# Reading the interface between a minibinder and a GAF domain protein

The target is a GAF domain-containing protein from Sphingomonas, or possibly one domain of it: MGQIAYLQRWNALHETIARMQGAGSVEGAIEVVRETARHVTGAEGVTVIRRIGDEVAYIAEDAISPLWTGQQFPIERCISGLAILHNRPIVIPDIEHDARVPLNLYLSTFVRSMAMFPVGTPIPSAAIGAYWRSRHDIDGRSIMLLSALARALGTVLDILPATARARTEPPELRRAG

The starting design is a 72-residue minibinder: MKTMTFAEAMIEAFREFLRENGFSPDGKGVELTEEEIDRLHEFAIRFLREHGFIPLFDKEAAKLIYEDFKEQ

Predicted complex (target, then binder):
Amino acid sequence: MGQIAYLQRWNALHETIARMQGAGSVEGAIEVVRETARHVTGAEGVTVIRRIGDEVAYIAEDAISPLWTGQQFPIERCISGLAILHNRPIVIPDIEHDARVPLNLYLSTFVRSMAMFPVGTPIPSAAIGAYWRSRHDIDGRSIMLLSALARALGTVLDILPATARARTEPPELRRAG
Amino acid sequence: MKTMTFAEAMIEAFREFLRENGFSPDGKGVELTEEEIDRLHEFAIRFLREHGFIPLFDKEAAKLIYEDFKEQ
């Protein structure tokens, strides 16, 4: 039983989902994702991104070194925005050889490969990003776990959006920094 | 109320599916066709729901877990 590592990662995912469902707020559910997603999925970094009009805001992360939390970008100019706009995951085995990547934002980070998963259906309102320091094909098992995590978060956000919106004003995000 | 973890329920679902289809419940020596993997996935989804879970794995995840299961 404990010899099936992939099944144990699915087990951990379901424990994460139960915690998200019990969180009582959008902020709480996002914090559960931040606390657990690297372990569940095998990623070396995870971000949670929210759509705000024609921009996306990076609102949470857990990663081996800093990414973009606190920053906001035009939705059409970043991978998270493209995943949201097209409502499709984006998998990038090598950020230096994918024309969609705004490479100047990535060169100062550890990131060399990534995957981005839209959150919410039928019109995504958020995304989860996963990141690795190596250029290579991303493990299909990690992709499946991330896809399921994104769907689960979408379900939770559909339940809570009015309450969470009423409790928090959008942070004064620094568009220039 | 659930009496087993997600992992335990998944393993039991595989065992029950194999039994119902005339195979050894440990899966050893059992190569399932793609159609049988489809049915395994559907069976496991139903079994897990009956045990209080919201199963989010797709057919490919079920197939990969099954392949590891039968090699244990």

The site spans two stretches of the target, Gln3 to Ile17 and Arg141 to Thr155. The binder's first helix lies against target Leu7 and Asn11, a loop reaches toward target Ile17 and Ala148, and the third helix covers target Tyr6 and Trp10. All structures and binding outcomes here are computer predictions, not measurements. Each variant is built on the best design so far, called the template, and compared with it.

## The third helix and its neighbours

What happens with E60Y/I65V/F69E? In the binder's third helix, Glu60 rests on target Met144, Ile65 on target Tyr6, Leu7 and Trp10, and Phe69 on target Ile4.

The variant is predicted to bind worse. It adopts a different pose, where binder Tyr60 grazes target Pro89 and the other two new residues make no lasting contact. Lost hydrophobic packing is a plausible cause, though no one swap can be singled out.

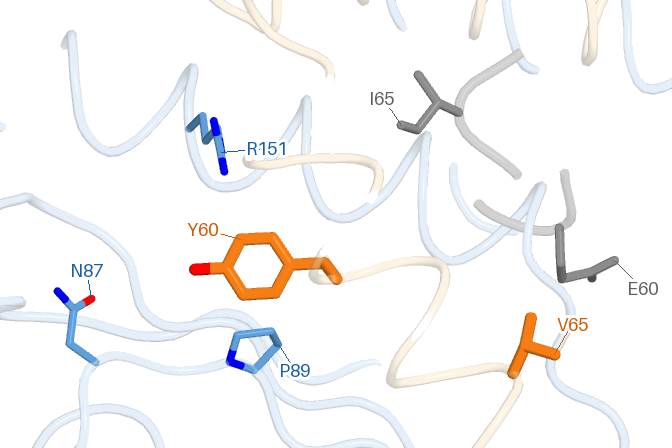
I65V and E60Y near target Asn87, Pro89 and Arg151, with the old binder laid onto the new pose (old side chains gray, new ones orange, target residues blue). In every panel, a dashed line is a polar contact in that particular model; the text counts only contacts that most of the models share.

How does A7G/D58L/I65L fare? Binder Ala7 sits against target Leu7 and Asn11, binder Asp58 brushes target Met144, and binder Ile65 covers target Tyr6, Leu7 and Trp10.

The predicted effect is strongly negative, and no reliable pose emerges. Glycine may loosen the first helix, or either leucine may fit poorly.

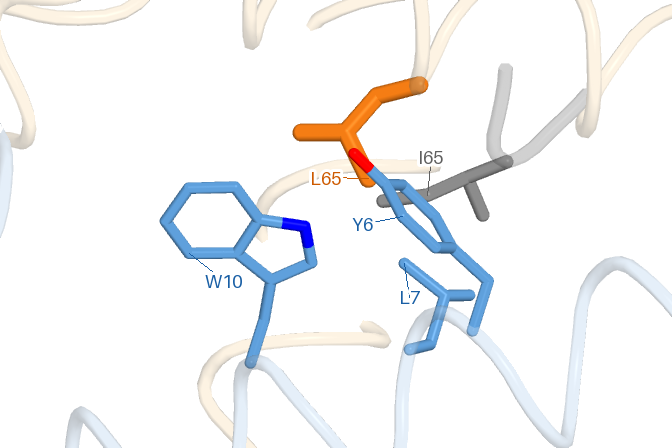
I65L beside target Tyr6, Leu7 and Trp10.

What about L56N/F57T/E60V? Binder Leu56 nestles among target Ile17, Ala148 and Ala152, while binder Phe57 and Glu60 meet target Trp10 and Met144, respectively.

These swaps are expected to hurt badly, and the binder cannot be placed with confidence. Two hydrophobic loop residues become small and polar, which probably suits this oily surface poorly.

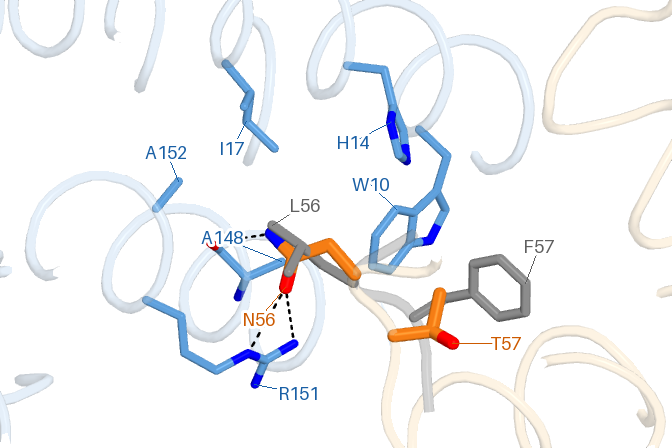
L56N and F57T with target Trp10, Ile17, Ala148 and Ala152.

Which way does P55H/E60F/I65Y go? Binder Pro55 only skims target His14, and the other swaps put aromatic rings where the binder meets target Met144 and the patch around target Trp10.

It is predicted to bind far worse, with no trustworthy pose. Tyrosine may be too bulky for the space that binder Ile65 fills, but the other swaps could contribute.

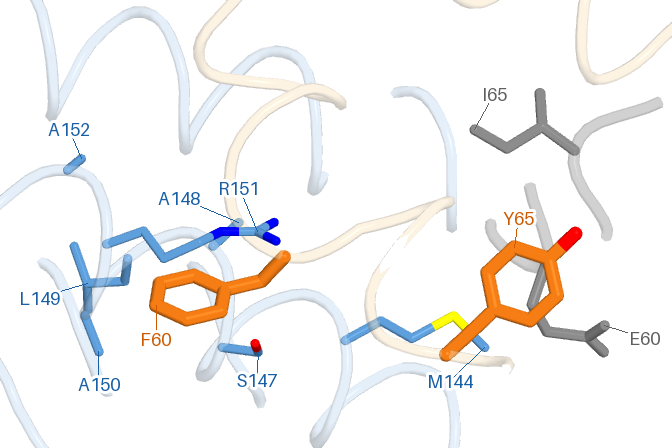
I65Y and E60F laid onto the earlier pose, near target Met144, Ala148 and Arg151.

## The loop and the first helix

What does L56Y do alone? Besides touching target Ile17, Ala148 and Ala152, binder Leu56 makes a backbone hydrogen bond to target Arg151.

The swap is expected to hurt. The tyrosine lies against target Ile17, Arg151 and Ala152, without the hydrogen bond or the Ala148 contact. Elsewhere, binder Phe6 leaves target Leu7 and binder Asp68 gains target Gln3. Perhaps this version of the loop must shift to seat the ring.

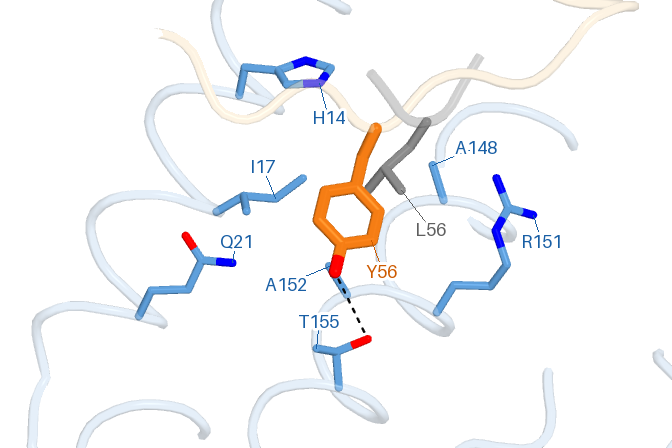
L56Y among target Ile17, Ala148, Arg151 and Ala152.

And M10L, where binder Met10 leans on target Leu7?

The variant is predicted to bind far worse. Binder Leu10 has no lasting target contact, and binder Phe6 and Leu64 lose target Leu7 and Tyr6, respectively. New contacts form from binder Ala61 to target Met144 and from binder Asp68 to target Gln3. Methionine's long, flexible chain seems to reach where branched leucine cannot.

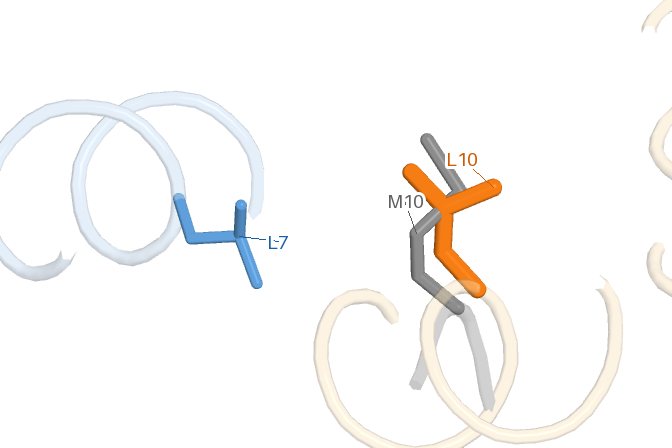
M10L next to target Leu7.

What follows from A7Y? Binder Ala7 touches target Leu7 and Asn11, and its backbone hydrogen-bonds to the latter.

The predicted effect is large and negative, leaving the pose uncertain. With the backbone so close to the target, there is probably little room for a ring.

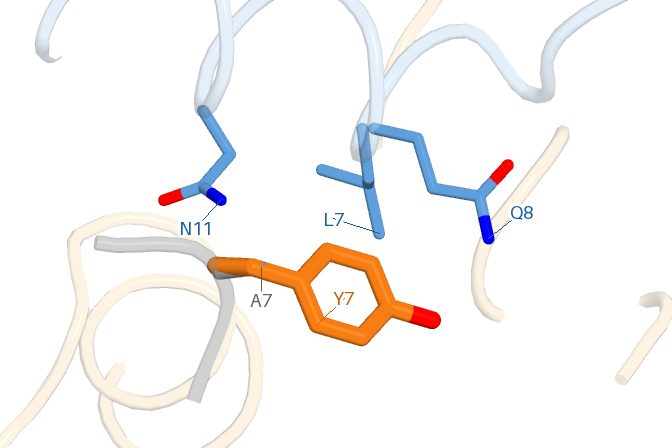
A7Y with target Leu7, Gln8 and Asn11.

How does I11T/L48M/A61P compare? Binder Ile11 touches target Leu7, binder Leu48 has no regular target partner, and binder Ala61 sits against target Tyr6 and Trp10.

The combination is expected to hurt greatly and yields no dependable pose. Proline may distort the third helix, and threonine offers target Leu7 less hydrophobic surface. The starting design is still the template.

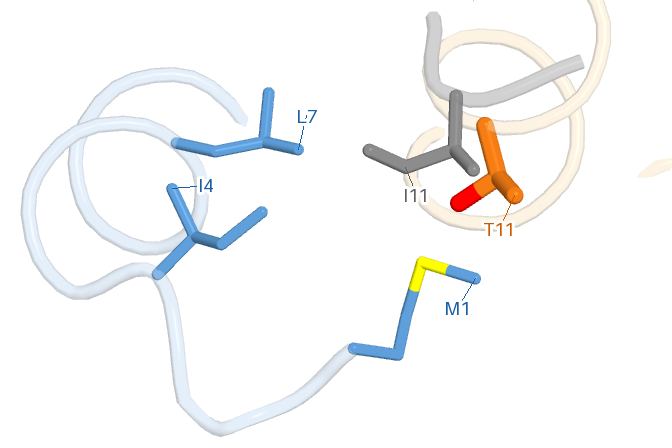
I11T laid onto the earlier pose, near target Met1, Ile4 and Leu7.

## Two aspartates at the interface

What does one more methylene do in D68E? Binder Asp68 forms a salt bridge with target Arg141.

This variant is predicted to bind better and becomes the template. In place of the salt bridge, binder Glu68 lies against target Ile4 and Tyr6 and hydrogen-bonds to the backbone of target Ala5 and Tyr6. The extra reach probably lets it cap the start of the target helix, where free backbone NH groups welcome a carboxylate.

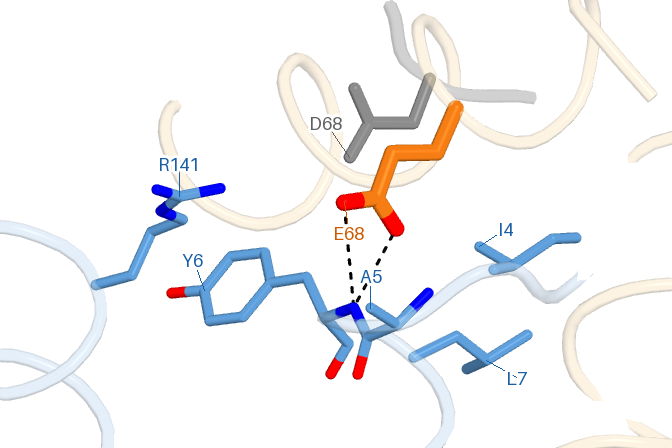
D68E with target Ile4, Ala5, Tyr6 and Arg141.

What of D58A, which trims a binder aspartate in only faint contact with target Met144?

The swap is expected to hurt severely, and no convincing pose is found. So slight a contact does not explain this. Aspartate may instead help shape the binder's loop as it enters the third helix.

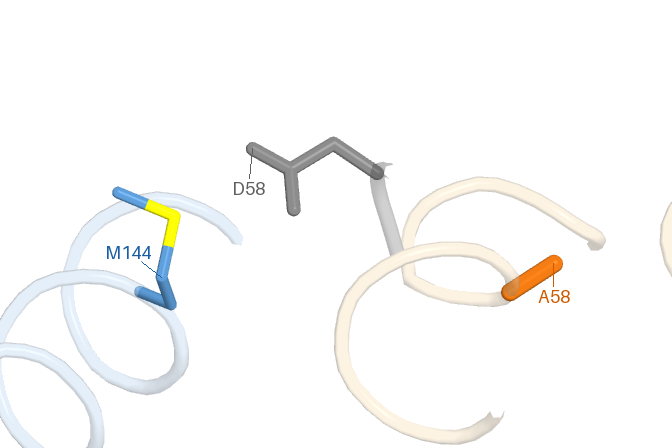
D58A laid onto the earlier pose, beside target Met144.

## Around the loop

Where does T5N/A7V/L56Q lead? Binder Thr5 grazes target Asn11, and binder Ala7 still meets target Leu7 and Asn11. In this template, binder Leu56 touches target Ala148 and keeps its backbone bond to target Arg151.

Predicted binding is far worse, with no reliable placement. Valine may crowd the close approach of the first helix, and glutamine may be too polar to replace leucine.

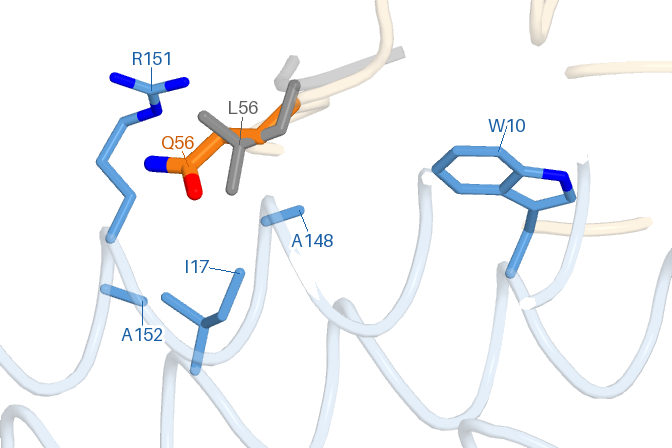
L56Q with target Ile17, Ala148, Arg151 and Ala152.

And T5N/L56Y/D58P? Binder Thr5 and Leu56 start from those same contacts, and binder Asp58 lightly touches target Met144.

The predicted effect is positive, so all three swaps enter the template. Binder Asn5 still only grazes target Asn11, but binder Pro58 now rests on target Trp10 and Met144. Binder Tyr56 contacts target Ile17, Arg151 and Ala152, with a backbone hydrogen bond to target His14.

Since L56Y alone is expected to hurt the starting design, context appears to matter. Proline may hold the loop in a shape that suits the ring while adding packing of its own, although binder Asn5 and Glu68 also differ from that earlier variant.

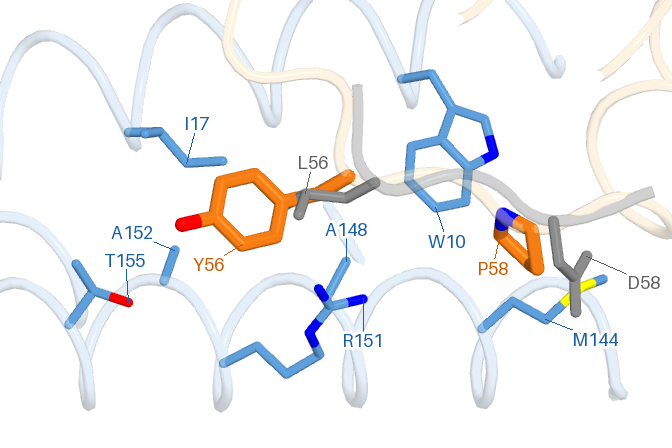
L56Y and D58P with target Trp10, Ile17, Met144 and Arg151.

What comes of S24P/I54T/F57M? Binder Ser24 has no lasting target contact, binder Ile54 bonds through its backbone to target His14, and binder Phe57 lies on target Trp10.

Together they are expected to help, and they are carried forward. Binder Thr54 and Met57 keep their predecessors' contacts, and Pro24 stays off the interface. Binder Tyr56 gains target Ala148, and binder Ala61 gains target Met144. Flexible methionine may let the loop settle closer, but the credit cannot be divided among the swaps.

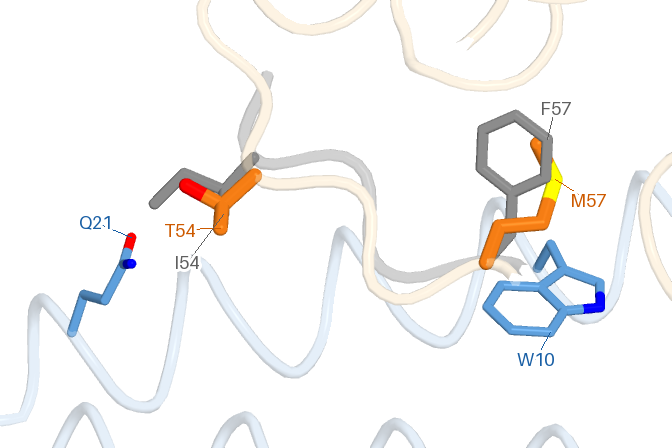
I54T and F57M with target Trp10 and Gln21.

## The second and third helices

What is the effect of A44S? Ala44, in the binder's second helix, makes no consistent contact with the target.

Predicted binding is essentially unchanged, and the template keeps alanine. Serine finds no target partner either, which probably explains the indifference.

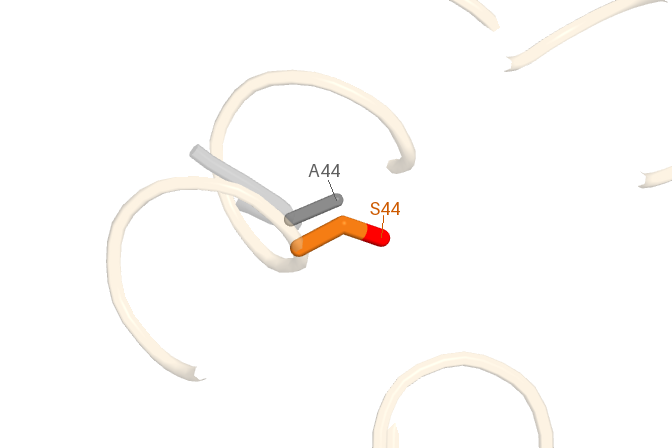
A44S, with no target residue near enough to draw.

How about A61W/E68I/Q72E? Binder Ala61 fits against target Tyr6, Trp10 and Met144. Binder Glu68 bonds to the backbone of target Ala5 and Tyr6, while binder Gln72 touches target Gln3 and Ile4 and bonds to the former's backbone.

The variant is predicted to bind far worse and is set aside, its pose unresolved. Tryptophan probably overfills the space, and isoleucine's side chain cannot make glutamate's hydrogen bonds.

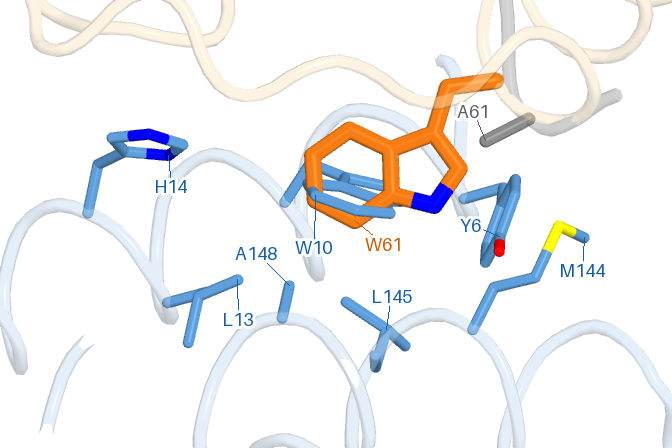
A61W laid onto the earlier pose, among target Tyr6, Trp10 and Met144.

## The whole interface

The best design carries T5N/S24P/I54T/L56Y/F57M/D58P/D68E and is predicted to bind far better than the start, with a confidently modelled interface: MKTMNFAEAMIEAFREFLRENGFPPDGKGVELTEEEIDRLHEFAIRFLREHGFTPYMPKEAAKLIYEEFKEQ

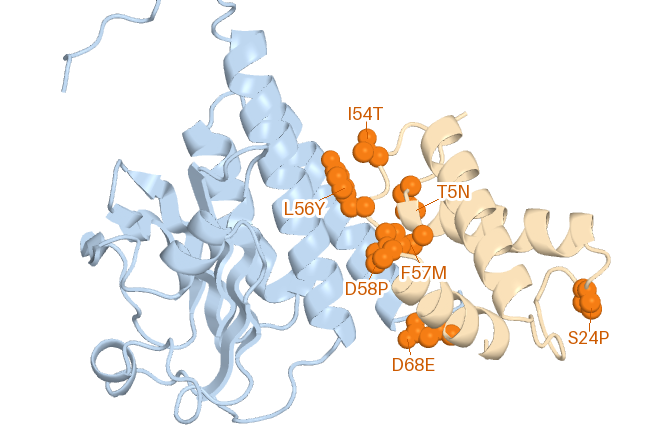
The final complex, with the target pale blue, the binder pale orange and side chains that differ from the start as orange spheres.

What, then, does this target want? The predictions favor close hydrophobic cover of target Ile4, Tyr6, Leu7 and Trp10, supplied by binder Phe6, Met10, Ile11, Ile65 and Phe69, with small alanines at binder positions 7 and 61. At binder position 68 they favor glutamate, long enough to reach the target's backbone, and this is the only gain traced to a single swap.

In the binder's loop, they favor Thr54, Tyr56, Met57 and Pro58 as a set. The threonine's backbone bonds to target His14, and the methionine and proline cover target Trp10. The tyrosine lies among target Ile17, Ala148, Arg151 and Ala152 and hydrogen-bonds to target Thr155.

Single swaps in the binder argue against tyrosine at 7, leucine at 10, alanine at 58, and tyrosine at 56 in the otherwise unchanged starting design. With less certainty, because the swaps come in groups, the predictions also disfavor small or amide-bearing polar residues at 56 and 57, proline or bulk at 61, and replacing Ile65 or Phe69.